# An antibody Fv against a nucleotidyl transferase domain

The starting design was an antibody Fv that sat with its third heavy-chain loop, CDR-H3, on a hydrophobic patch of the target and its other loops around the rim. The target was a polymerase nucleotidyl transferase domain-containing protein from the Terrabacteria group. Nothing was measured: every structure and outcome here came from prediction.

Target sequence: MIEEIRRFMRRVGVVHAIFFGSRQRGDNRPHSDLNLVLLDERFAGQKLGRLLPELQEAWKIDLHLELLPSSPEEFEEMQEWNTLAREAAESGLHIDIQEDTNEECDR

Starting design: VH: QVQLVQSGAEVKKPGSSVKVSCKASGGSFSNYDFSWVRQAPGQGLEWMGGISLKDGRANYAQKFQGRVTITADESTSTAYMELSSLRSEDTAVYYCARNAVNSFYMTLAYWGRGTLVTVSS VL: DIQMTQSPSTLSASVGDRVTITCRASEGIQDGLAWYQQKPGKAPKLLIYKADELVSGVPSRFSGSRSGTEFTLTISSLQPDDFATYYCQQGYSLPSTFGGGTKVEIK

Co-folded model of the target and the binder:
């Protein structure tokens, strides 16, 4: 699962994500959503509406992706009032990748 | 079922304060985030502020900053809203609402019945 | 603050009509848009969350859609129970803000 998340992150050009929730903990049902926060400054403001179809289309696994694309700053602000955002930040698995293409990751 | 029970209607004089309570049942205590929304007679909905029951962190709309205090007691799953320096234009129904659990968005899934606060001289 | 511009403010319709209500956000809010129905003397009732997700028990004649920062509530065939005031609400960024409301009245 984590390698598929890394492949997704590379396809959309995002170097920081947070995988969280029941599937990350391992207590999920077989068809539960995969919950993912994508952190990138590009997601600030109105631009996100134009990118969202591309983000969803880049997800290649037959599981429903519950995706929050957010700027780091907007996500920090959300944590001040949103319990799920705080859970993701505090207890989620933070995934970082390199921006450069890595041939060993894409097979 | 989630149920939100609000305190009863109040009649107040200008310059006084009112404190409205909202007790919640059902669901996990750690997932409770509350909002207060008011509605003046014949008017629309206005978000005033909210609080997380988990850590007591409150946030306010700028319009109410300095006059509103939102608190919570996690042990009783009860949120409180106190509005001070009341004016006649504060006459409204005050709703508490609980945010939907497992959502990144402030979605007001469960609403109390409202508390009418009437401010008259 | 993110302003929610809701239109129309009042709408006259007959049973069986297709009704469309629009909200425009002044900034990007992702799919953090909810729709509420309110009848006189009652608390608002959540109909749609995440722009297009129908709450369990809400009739399927209600639907939501998003195009960028423009959001639409549609009632495909208006029923007597649907004469009410409708509000949109952005829940992405603090302070949360509501549209001005749309009163749907009998023609």
């Amino acid at each position: 699962m984590i390698e598929e998340i890394r492949r997704f992150m590379r396809r959309v050009g995002v170097v920081h994500a947070i995988f969280f929730g029941s599937r990350q903990r391992g207590d999920n049902r077989p068809h539960s959503d995969l919950n993912l926060v994508l952190l990138d400054e590009r997601f600030a403001g109105q631009k996100l509406g134009r990118l969202l179809p591309e983000l969803q289309e880049a997800w290649k696994i037959d599981l429903h992706l519950e995706l929050l694309p957010s700027s780091p700053e907007e996500f920090e602000e959300m944590q001040e009032w949103n319990t799920l955002a705080r859970e993701a930040a505090e207890s989620g698995l933070h995934i970082d990748i390199q921006e450069d293409t890595n041939e060993e990751c894409d097979r | 079922q989630v149920q939100l029970v609000q305190s009863g209607a109040e009649v107040k004089k200008p310059g006084s304060s009112v404190k409205v309570s909202c007790k919640a049942s059902g669901g996990s205590f750690s997932n409770y985030d509350f909002s207060w929304v008011r509605q003046a007679p014949g008017q629309g909905l206005e978000w005033m502020g909210g609080i997380s029951l988990k850590d007591g962190r409150a946030n306010y709309a700028q319009k109410f900053q300095g006059r509103v205090t939102i608190t919570a007691d996690e042990s009783t799953s009860t949120a409180y809203m106190e509005l001070s320096s009341l004016r006649s234009e504060d006459t409204a129904v005050y709703y508490c609402a609980r945010n939907a659990v497992n959502s990144f968005y402030m979605t007001l899934a469960y609403w109390g019945r409202g508390t009418l606060v009437t401010v008259s001289s | 603050d993110i302003q929610m511009t809701q239109s129309p403010s009042t709408l006259s319709a007959s049973v069986g009509d297709r009704v469309t209500i629009t909200c425009r956000a002044s900034e990007g809010i992702q799919d953090g848009l909810a729709w509420y129905q309110q009848k006189p003397g009652k608390a608002p009732k959540l109909l749609i969350y995440k722009a297009d997700e129908l709450v369990s028990g809400v009739p399927s004649r209600f639907s939501g859609s998003r195009s960028g920062t423009e959001f639409t509530l549609t009632i495909s065939s208006l029923q007597p129970d649907d004469f009410a005031t409708y509000y949109c609400q952005q829940g992405y960024s603090l302070p949360s803000t509501f549209g001005g409301g749309t009163k749907v009245e009998i023609k």

Numbering runs sequentially along each chain. Antibody residues are labelled heavy-chain or light-chain, and unlabelled residues belong to the target.

Heavy-chain Phe104 lay against Phe20, Val37, Leu68, Met78, Leu84 and Ala85, while its backbone and that of heavy-chain Ser103 hydrogen-bonded to Asn82. Heavy-chain Met106 and light-chain Leu94 touched Trp81. Salt bridges joined heavy-chain Asp33 and Asp55 to Arg86, and light-chain Lys50 to Glu66. Each trial was made on, and compared with, the best design so far, called the template.

## CDR-H3 and the light-chain loops

Trial 1 combined heavy-chain F104I with light-chain G28N and was expected to reduce affinity sharply. No reliable binding pose emerged. The phenylalanine had covered the hydrophobic patch, whereas the glycine only grazed Gly45 and Gln46. A smaller, branched isoleucine may have filled the patch poorly, though either edit could have been responsible.

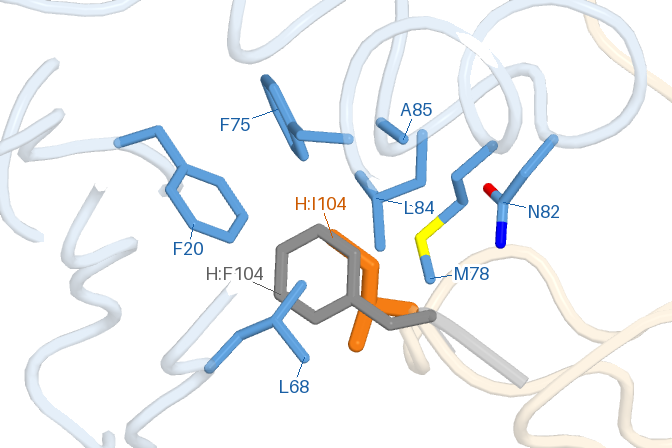
Heavy-chain F104I near target Phe20, Leu68, Met78 and Leu84, with the old side chain gray, the new one orange and target residues blue. The close-ups each come from a single predicted structure, whose polar contacts are dashed; the text goes by what most predictions agree on, which may be fewer bonds.

In trial 2, light-chain K50S and G91E were also expected to reduce affinity greatly. The model could not place this variant confidently. Serine could not reproduce the lysine's salt bridge to Glu66, and glutamate put bulk and charge where a glycine had brushed Trp81.

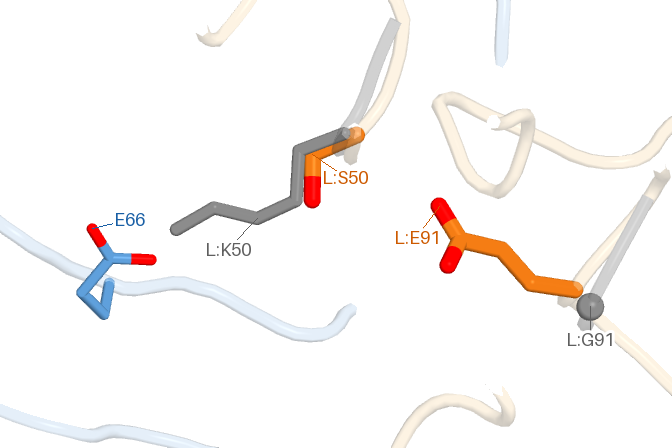
Light-chain K50S and G91E laid onto the template's pose, with target Glu66.

Trial 3 brought heavy-chain N102G together with light-chain Q30W and S93K, a set expected to enhance affinity. It became the template. The glutamine had touched Leu48 and hydrogen-bonded to the Pro69 backbone. Tryptophan kept both contacts, spread across Phe43, Gln46, Gly49, Leu52 and Pro69, and hydrogen-bonded to Gln46. Light-chain Lys93 formed a new salt bridge with Glu74, which lost its hydrogen bond to light-chain Tyr92, while heavy-chain Gly102 made only faint contact. The broad ring and the charge pair were plausible contributors, but neither was tested alone.

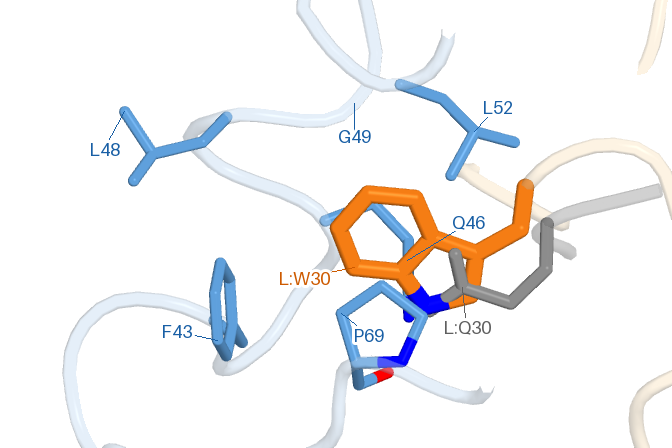
Light-chain Q30W among target Phe43, Gln46, Leu48, Leu52 and Pro69.

Heavy-chain V101P with light-chain Y92L and L94I, in trial 4, was expected to enhance affinity further, and all three were carried forward. Light-chain Leu92 stayed against Gln46 but gave up the tyrosine's hydrogen bond to it and its contact with Met78. Gln46 now bonded to the backbone of light-chain Gly28. Isoleucine touched Trp81 as leucine had. Heavy-chain position 101 made no lasting contact before or after, so any benefit from proline was probably indirect, perhaps through stiffening the loop.

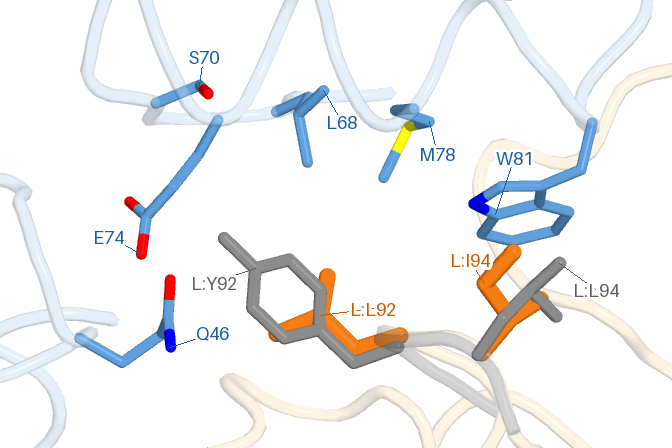
Light-chain Y92L and L94I near target Gln46, Met78 and Trp81.

Trial 5 made heavy-chain A100L and G102S, which were expected to enhance affinity and entered the template. The contacts did not explain why. Neither alanine nor leucine steadily engaged the target, and serine, like glycine, only skimmed Leu84.

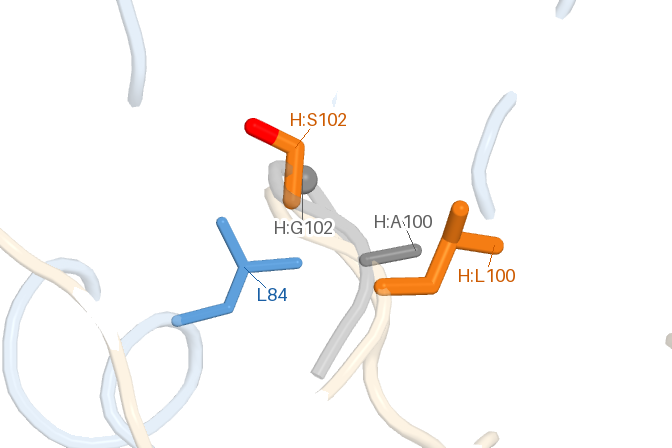
Heavy-chain G102S and A100L, with target Leu84.

## The central patch and the Gln46 edge

For trial 6, heavy-chain D33V and F104Q, the expectation was a steep reduction in affinity. No dependable pose was found. Valine could not supply the aspartate's hydrogen bond to Thr83, and polar glutamine was probably a poor substitute for a ring lying among hydrophobic side chains.

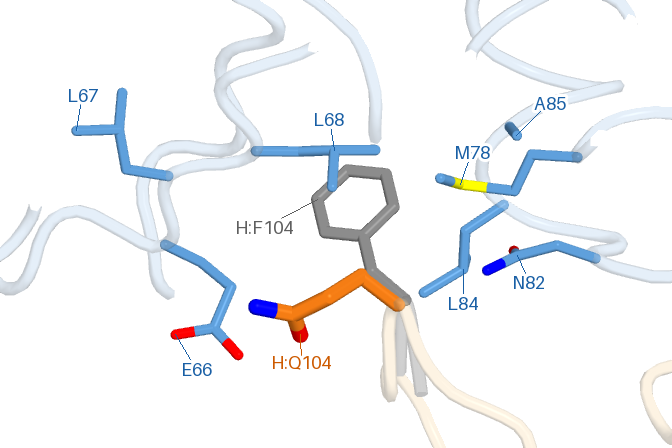
Heavy-chain F104Q near target Leu68, Met78, Asn82 and Leu84.

Trial 7 joined heavy-chain D55G to light-chain G28Y and G91D, and was expected to reduce affinity substantially. The pose shifted. The new tyrosine reached Leu48, Gly49 and Leu52, but the backbone bond to Gln46 disappeared, as did the salt bridge from heavy-chain position 55 to Arg86. Light-chain Asp91 found no steady partner. The added packing apparently could not offset the other changes.

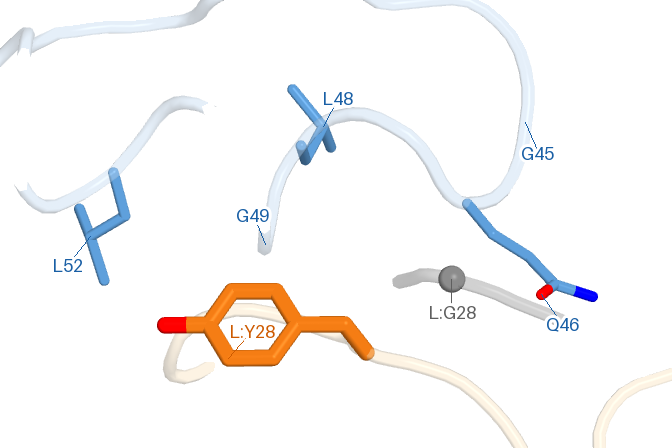
Light-chain G28Y beside target Gln46, Leu48, Gly49 and Leu52.

Light-chain W30Y and K93S made up trial 8, with a large expected reduction in affinity. Tyrosine hydrogen-bonded to the backbones of Phe43 and Pro69 but lay toward Leu68 and Ser70, giving up the tryptophan's packing on Leu48, Gly49 and Leu52. Serine lost the Glu74 salt bridge. Aromatic character alone seemed insufficient to reproduce the tryptophan's fit.

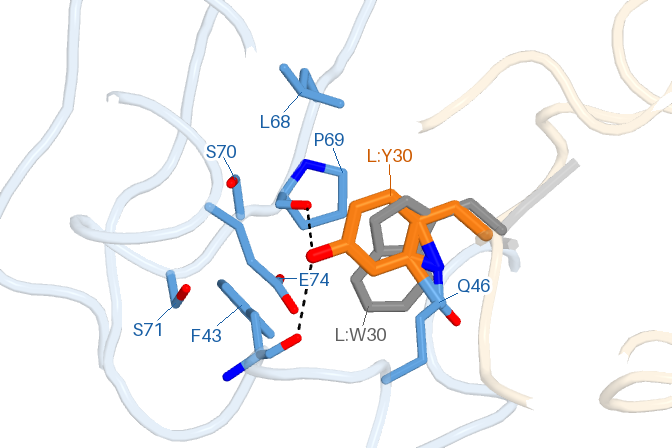
Light-chain W30Y near target Phe43, Gln46, Leu68, Pro69 and Ser70.

In trial 9, light-chain W30R, D31Y and L92Y were expected to reduce affinity. Arginine retained contact with Leu48 and Leu52, bonded to the Phe43 and Gly45 backbones and paired with Glu74, but covered less of the tryptophan's site. Light-chain Tyr31 touched Leu52 as aspartate had, and light-chain Tyr92 contacted Met78 instead of Gln46. The new polar bonds may have been worth less than the lost packing.

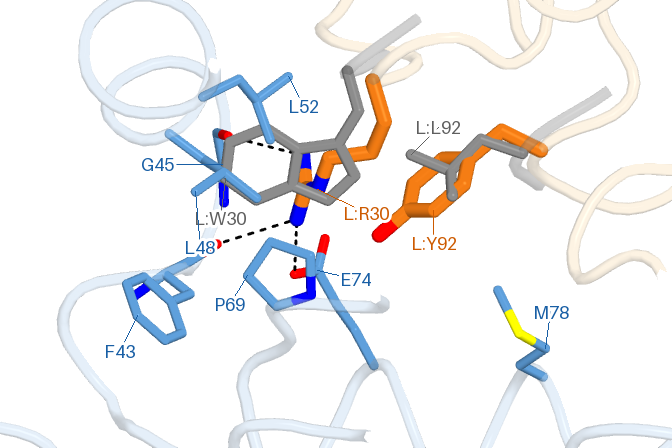
Light-chain W30R and L92Y with target Phe43, Leu48, Leu52, Glu74 and Met78.

Trial 10 grouped heavy-chain M106I with light-chain W30R and L92R; affinity was expected to be much reduced. Light-chain Arg30 kept only the Leu48 contact and the Pro69 backbone bond, and light-chain Arg92 left Gln46 for a salt bridge with Glu74. Isoleucine still met Trp81, but heavy-chain Phe104 lost Val37, Glu66 and Leu67 while gaining Ala85. Again, a new charge pair did not appear to compensate for thinner packing.

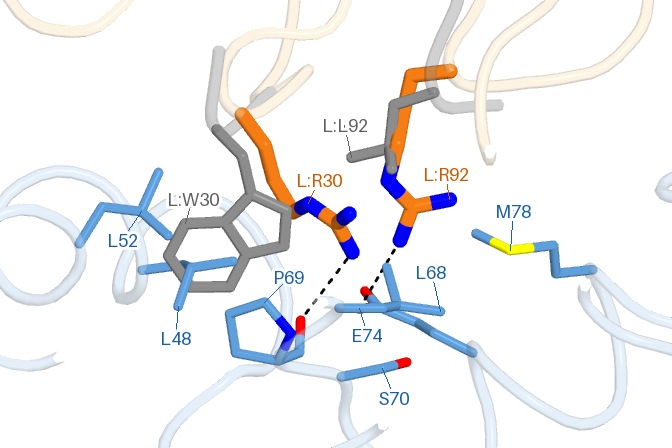
Light-chain W30R and L92R near target Leu48, Pro69 and Glu74.

Trial 11, with light-chain G28E, G91K and L92I, was expected to reduce affinity markedly. Its pose was too uncertain to interpret. Both glycines, one bonded to Gln46 and one near Trp81, had been replaced by long charged residues, and the leucine against Gln46 by its isomer. With lysine now faring poorly at light-chain position 91, as the acidic residues had, lack of room seemed likelier than the sign of the charge.

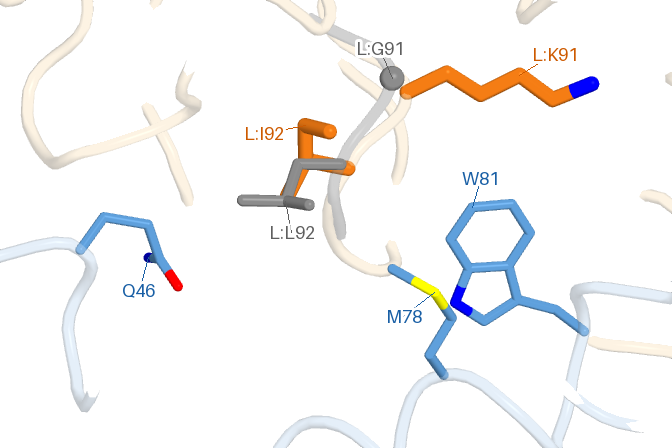
Light-chain L92I and G91K laid onto the template's pose, near target Gln46, Met78 and Trp81.

## The loops around Trp81 and Asn82

Heavy-chain S102T, F104Y and Y105L, in trial 12, were expected to reduce affinity considerably. The new tyrosine kept the backbone bond to Asn82 and added a bond to the Leu67 backbone, but lost Phe20, Val37, Glu66 and Leu84. The flanking positions made only light contact before and after. Satisfying the hydroxyl may have drawn the ring away from the hydrophobic patch.

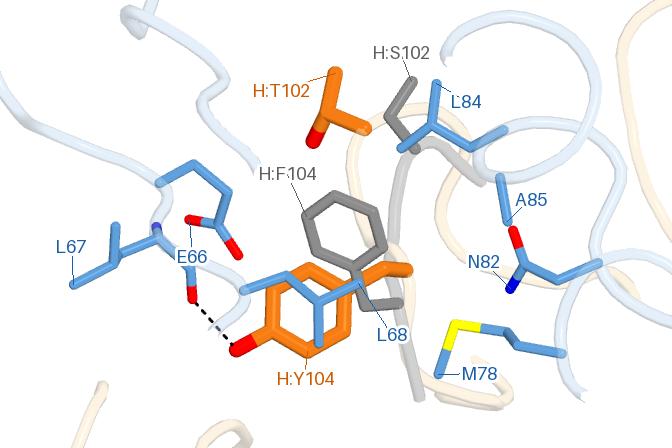
Heavy-chain F104Y and S102T near target Leu67, Leu68, Met78, Asn82 and Leu84.

Trial 13 paired heavy-chain M106L with light-chain G28S and was expected to reduce affinity. Leucine still rested on Trp81, and serine preserved the backbone bond to Gln46 while adding packing and another hydrogen bond there. These contacts offered no explanation for the decline.

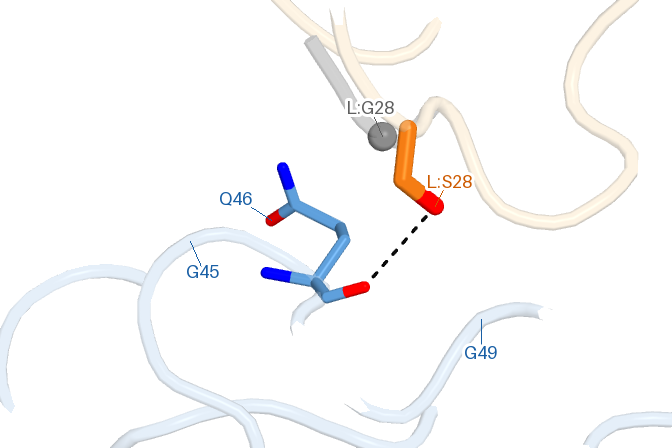
Light-chain G28S beside target Gly45, Gln46 and Gly49.

With heavy-chain S52R, S102K and Y105V, trial 14 was expected to reduce affinity strongly. Where serine had lightly touched Thr83 and Arg86, arginine lay against Thr83 and bonded to the Gln79 and Glu80 backbones. It also brought positive charge close to Arg86, which already had heavy-chain Arg57 nearby, so repulsion was a possible cause. Lysine and valine remained peripheral, and light-chain Gly28 lost its bond to Gln46.

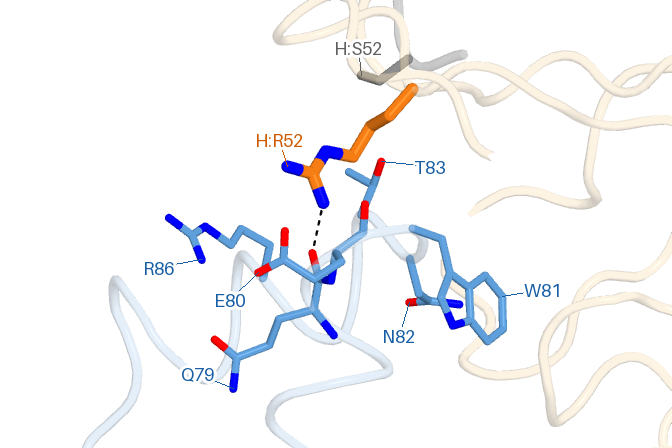
Heavy-chain S52R near target Gln79, Glu80, Thr83 and Arg86.

Trial 15 introduced heavy-chain S103L and light-chain G91P, with affinity expected to be greatly reduced. The prediction gave no trustworthy pose. The serine had bonded to Asn82 through its backbone, so leucine could have interfered by moving the loop. Proline, replacing the glycine near Trp81, would have restricted the backbone as well as taking up space.

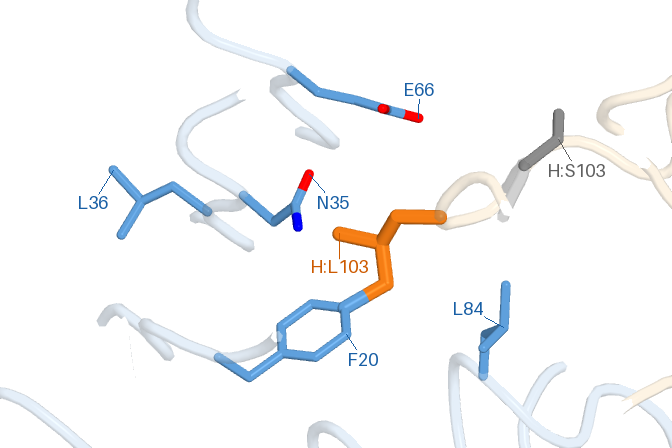
Heavy-chain S103L with target Phe20, Asn35, Leu36, Glu66 and Leu84.

In trial 16, heavy-chain F104R plus light-chain G28N and K93E brought a large expected reduction in affinity. No pose could be assigned with confidence. Arginine offered a charge to the hydrophobic patch, and glutamate replaced the partner of Glu74 with a like charge. Either could have been costly, as could altering the glycine bonded to Gln46.

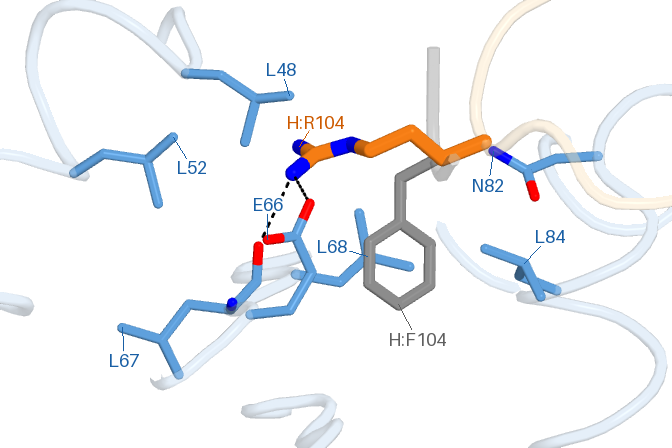
Heavy-chain F104R near target Glu66, Leu67, Leu68, Asn82 and Leu84.

Trial 17 combined heavy-chain S103D with light-chain D31N and K93S, and was expected to reduce affinity sharply. Heavy-chain Asp103 lost the backbone bond to Asn82 and merely brushed Leu84, while light-chain Ser93 lost the Glu74 salt bridge. Asparagine kept the Leu52 contact. The missing polar links were the likeliest cause, and showed that even a backbone bond could be vulnerable to side-chain edits.

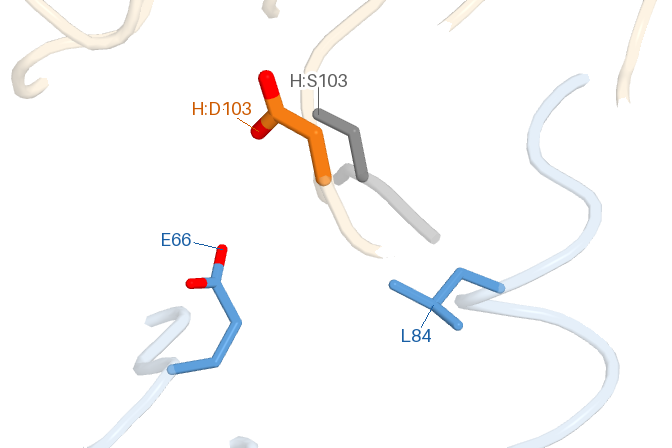
Heavy-chain S103D with target Glu66 and Leu84.

## The interface as a whole

The best design was the template from trial 5. Relative to the start, it carried heavy-chain A100L, V101P and N102S and light-chain Q30W, Y92L, S93K and L94I. Its modelled interface was confident, and it was expected to have greatly enhanced affinity.

Final design: VH: QVQLVQSGAEVKKPGSSVKVSCKASGGSFSNYDFSWVRQAPGQGLEWMGGISLKDGRANYAQKFQGRVTITADESTSTAYMELSSLRSEDTAVYYCARNLPSSFYMTLAYWGRGTLVTVSS VL: DIQMTQSPSTLSASVGDRVTITCRASEGIWDGLAWYQQKPGKAPKLLIYKADELVSGVPSRFSGSRSGTEFTLTISSLQPDDFATYYCQQGLKIPSTFGGGTKVEIK

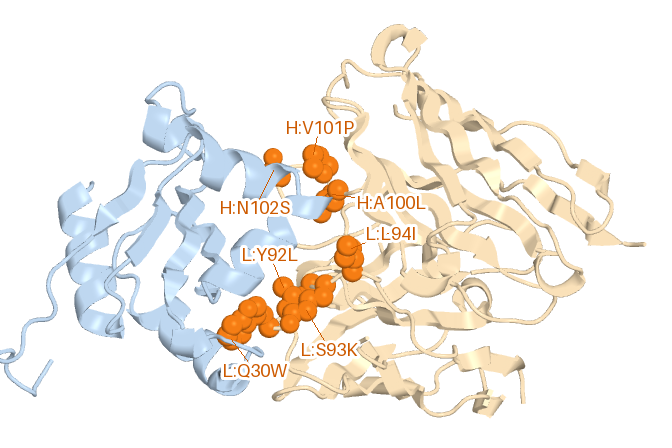
The final complex, with the target pale blue, the binder pale orange and side chains that differ from the start as orange spheres.

Because every trial combined edits, the preferences at single positions remained inferences. The predictions favored two aromatic anchors: heavy-chain Phe104 on the patch around Phe20, Val37, Leu68, Met78 and Leu84, and light-chain Trp30 across Phe43, Leu48, Leu52 and Pro69. Around them, they favored heavy-chain Ser103 with its backbone bonded to Asn82, and nonpolar contact with Trp81 from heavy-chain Met106 and light-chain Ile94. At the rim, the preferred design matched light-chain Lys93 to Glu74, light-chain Lys50 to Glu66, heavy-chain Asp55 to Arg86 and heavy-chain Asp33 to Thr83.

The predictions disfavored replacing either anchor, even with tyrosine, and giving up the glycines at light-chain positions 28 and 91. They also argued against adding positive charge beside Arg86, removing the lysine opposite Glu74, or trading broad hydrophobic packing for extra polar bonds.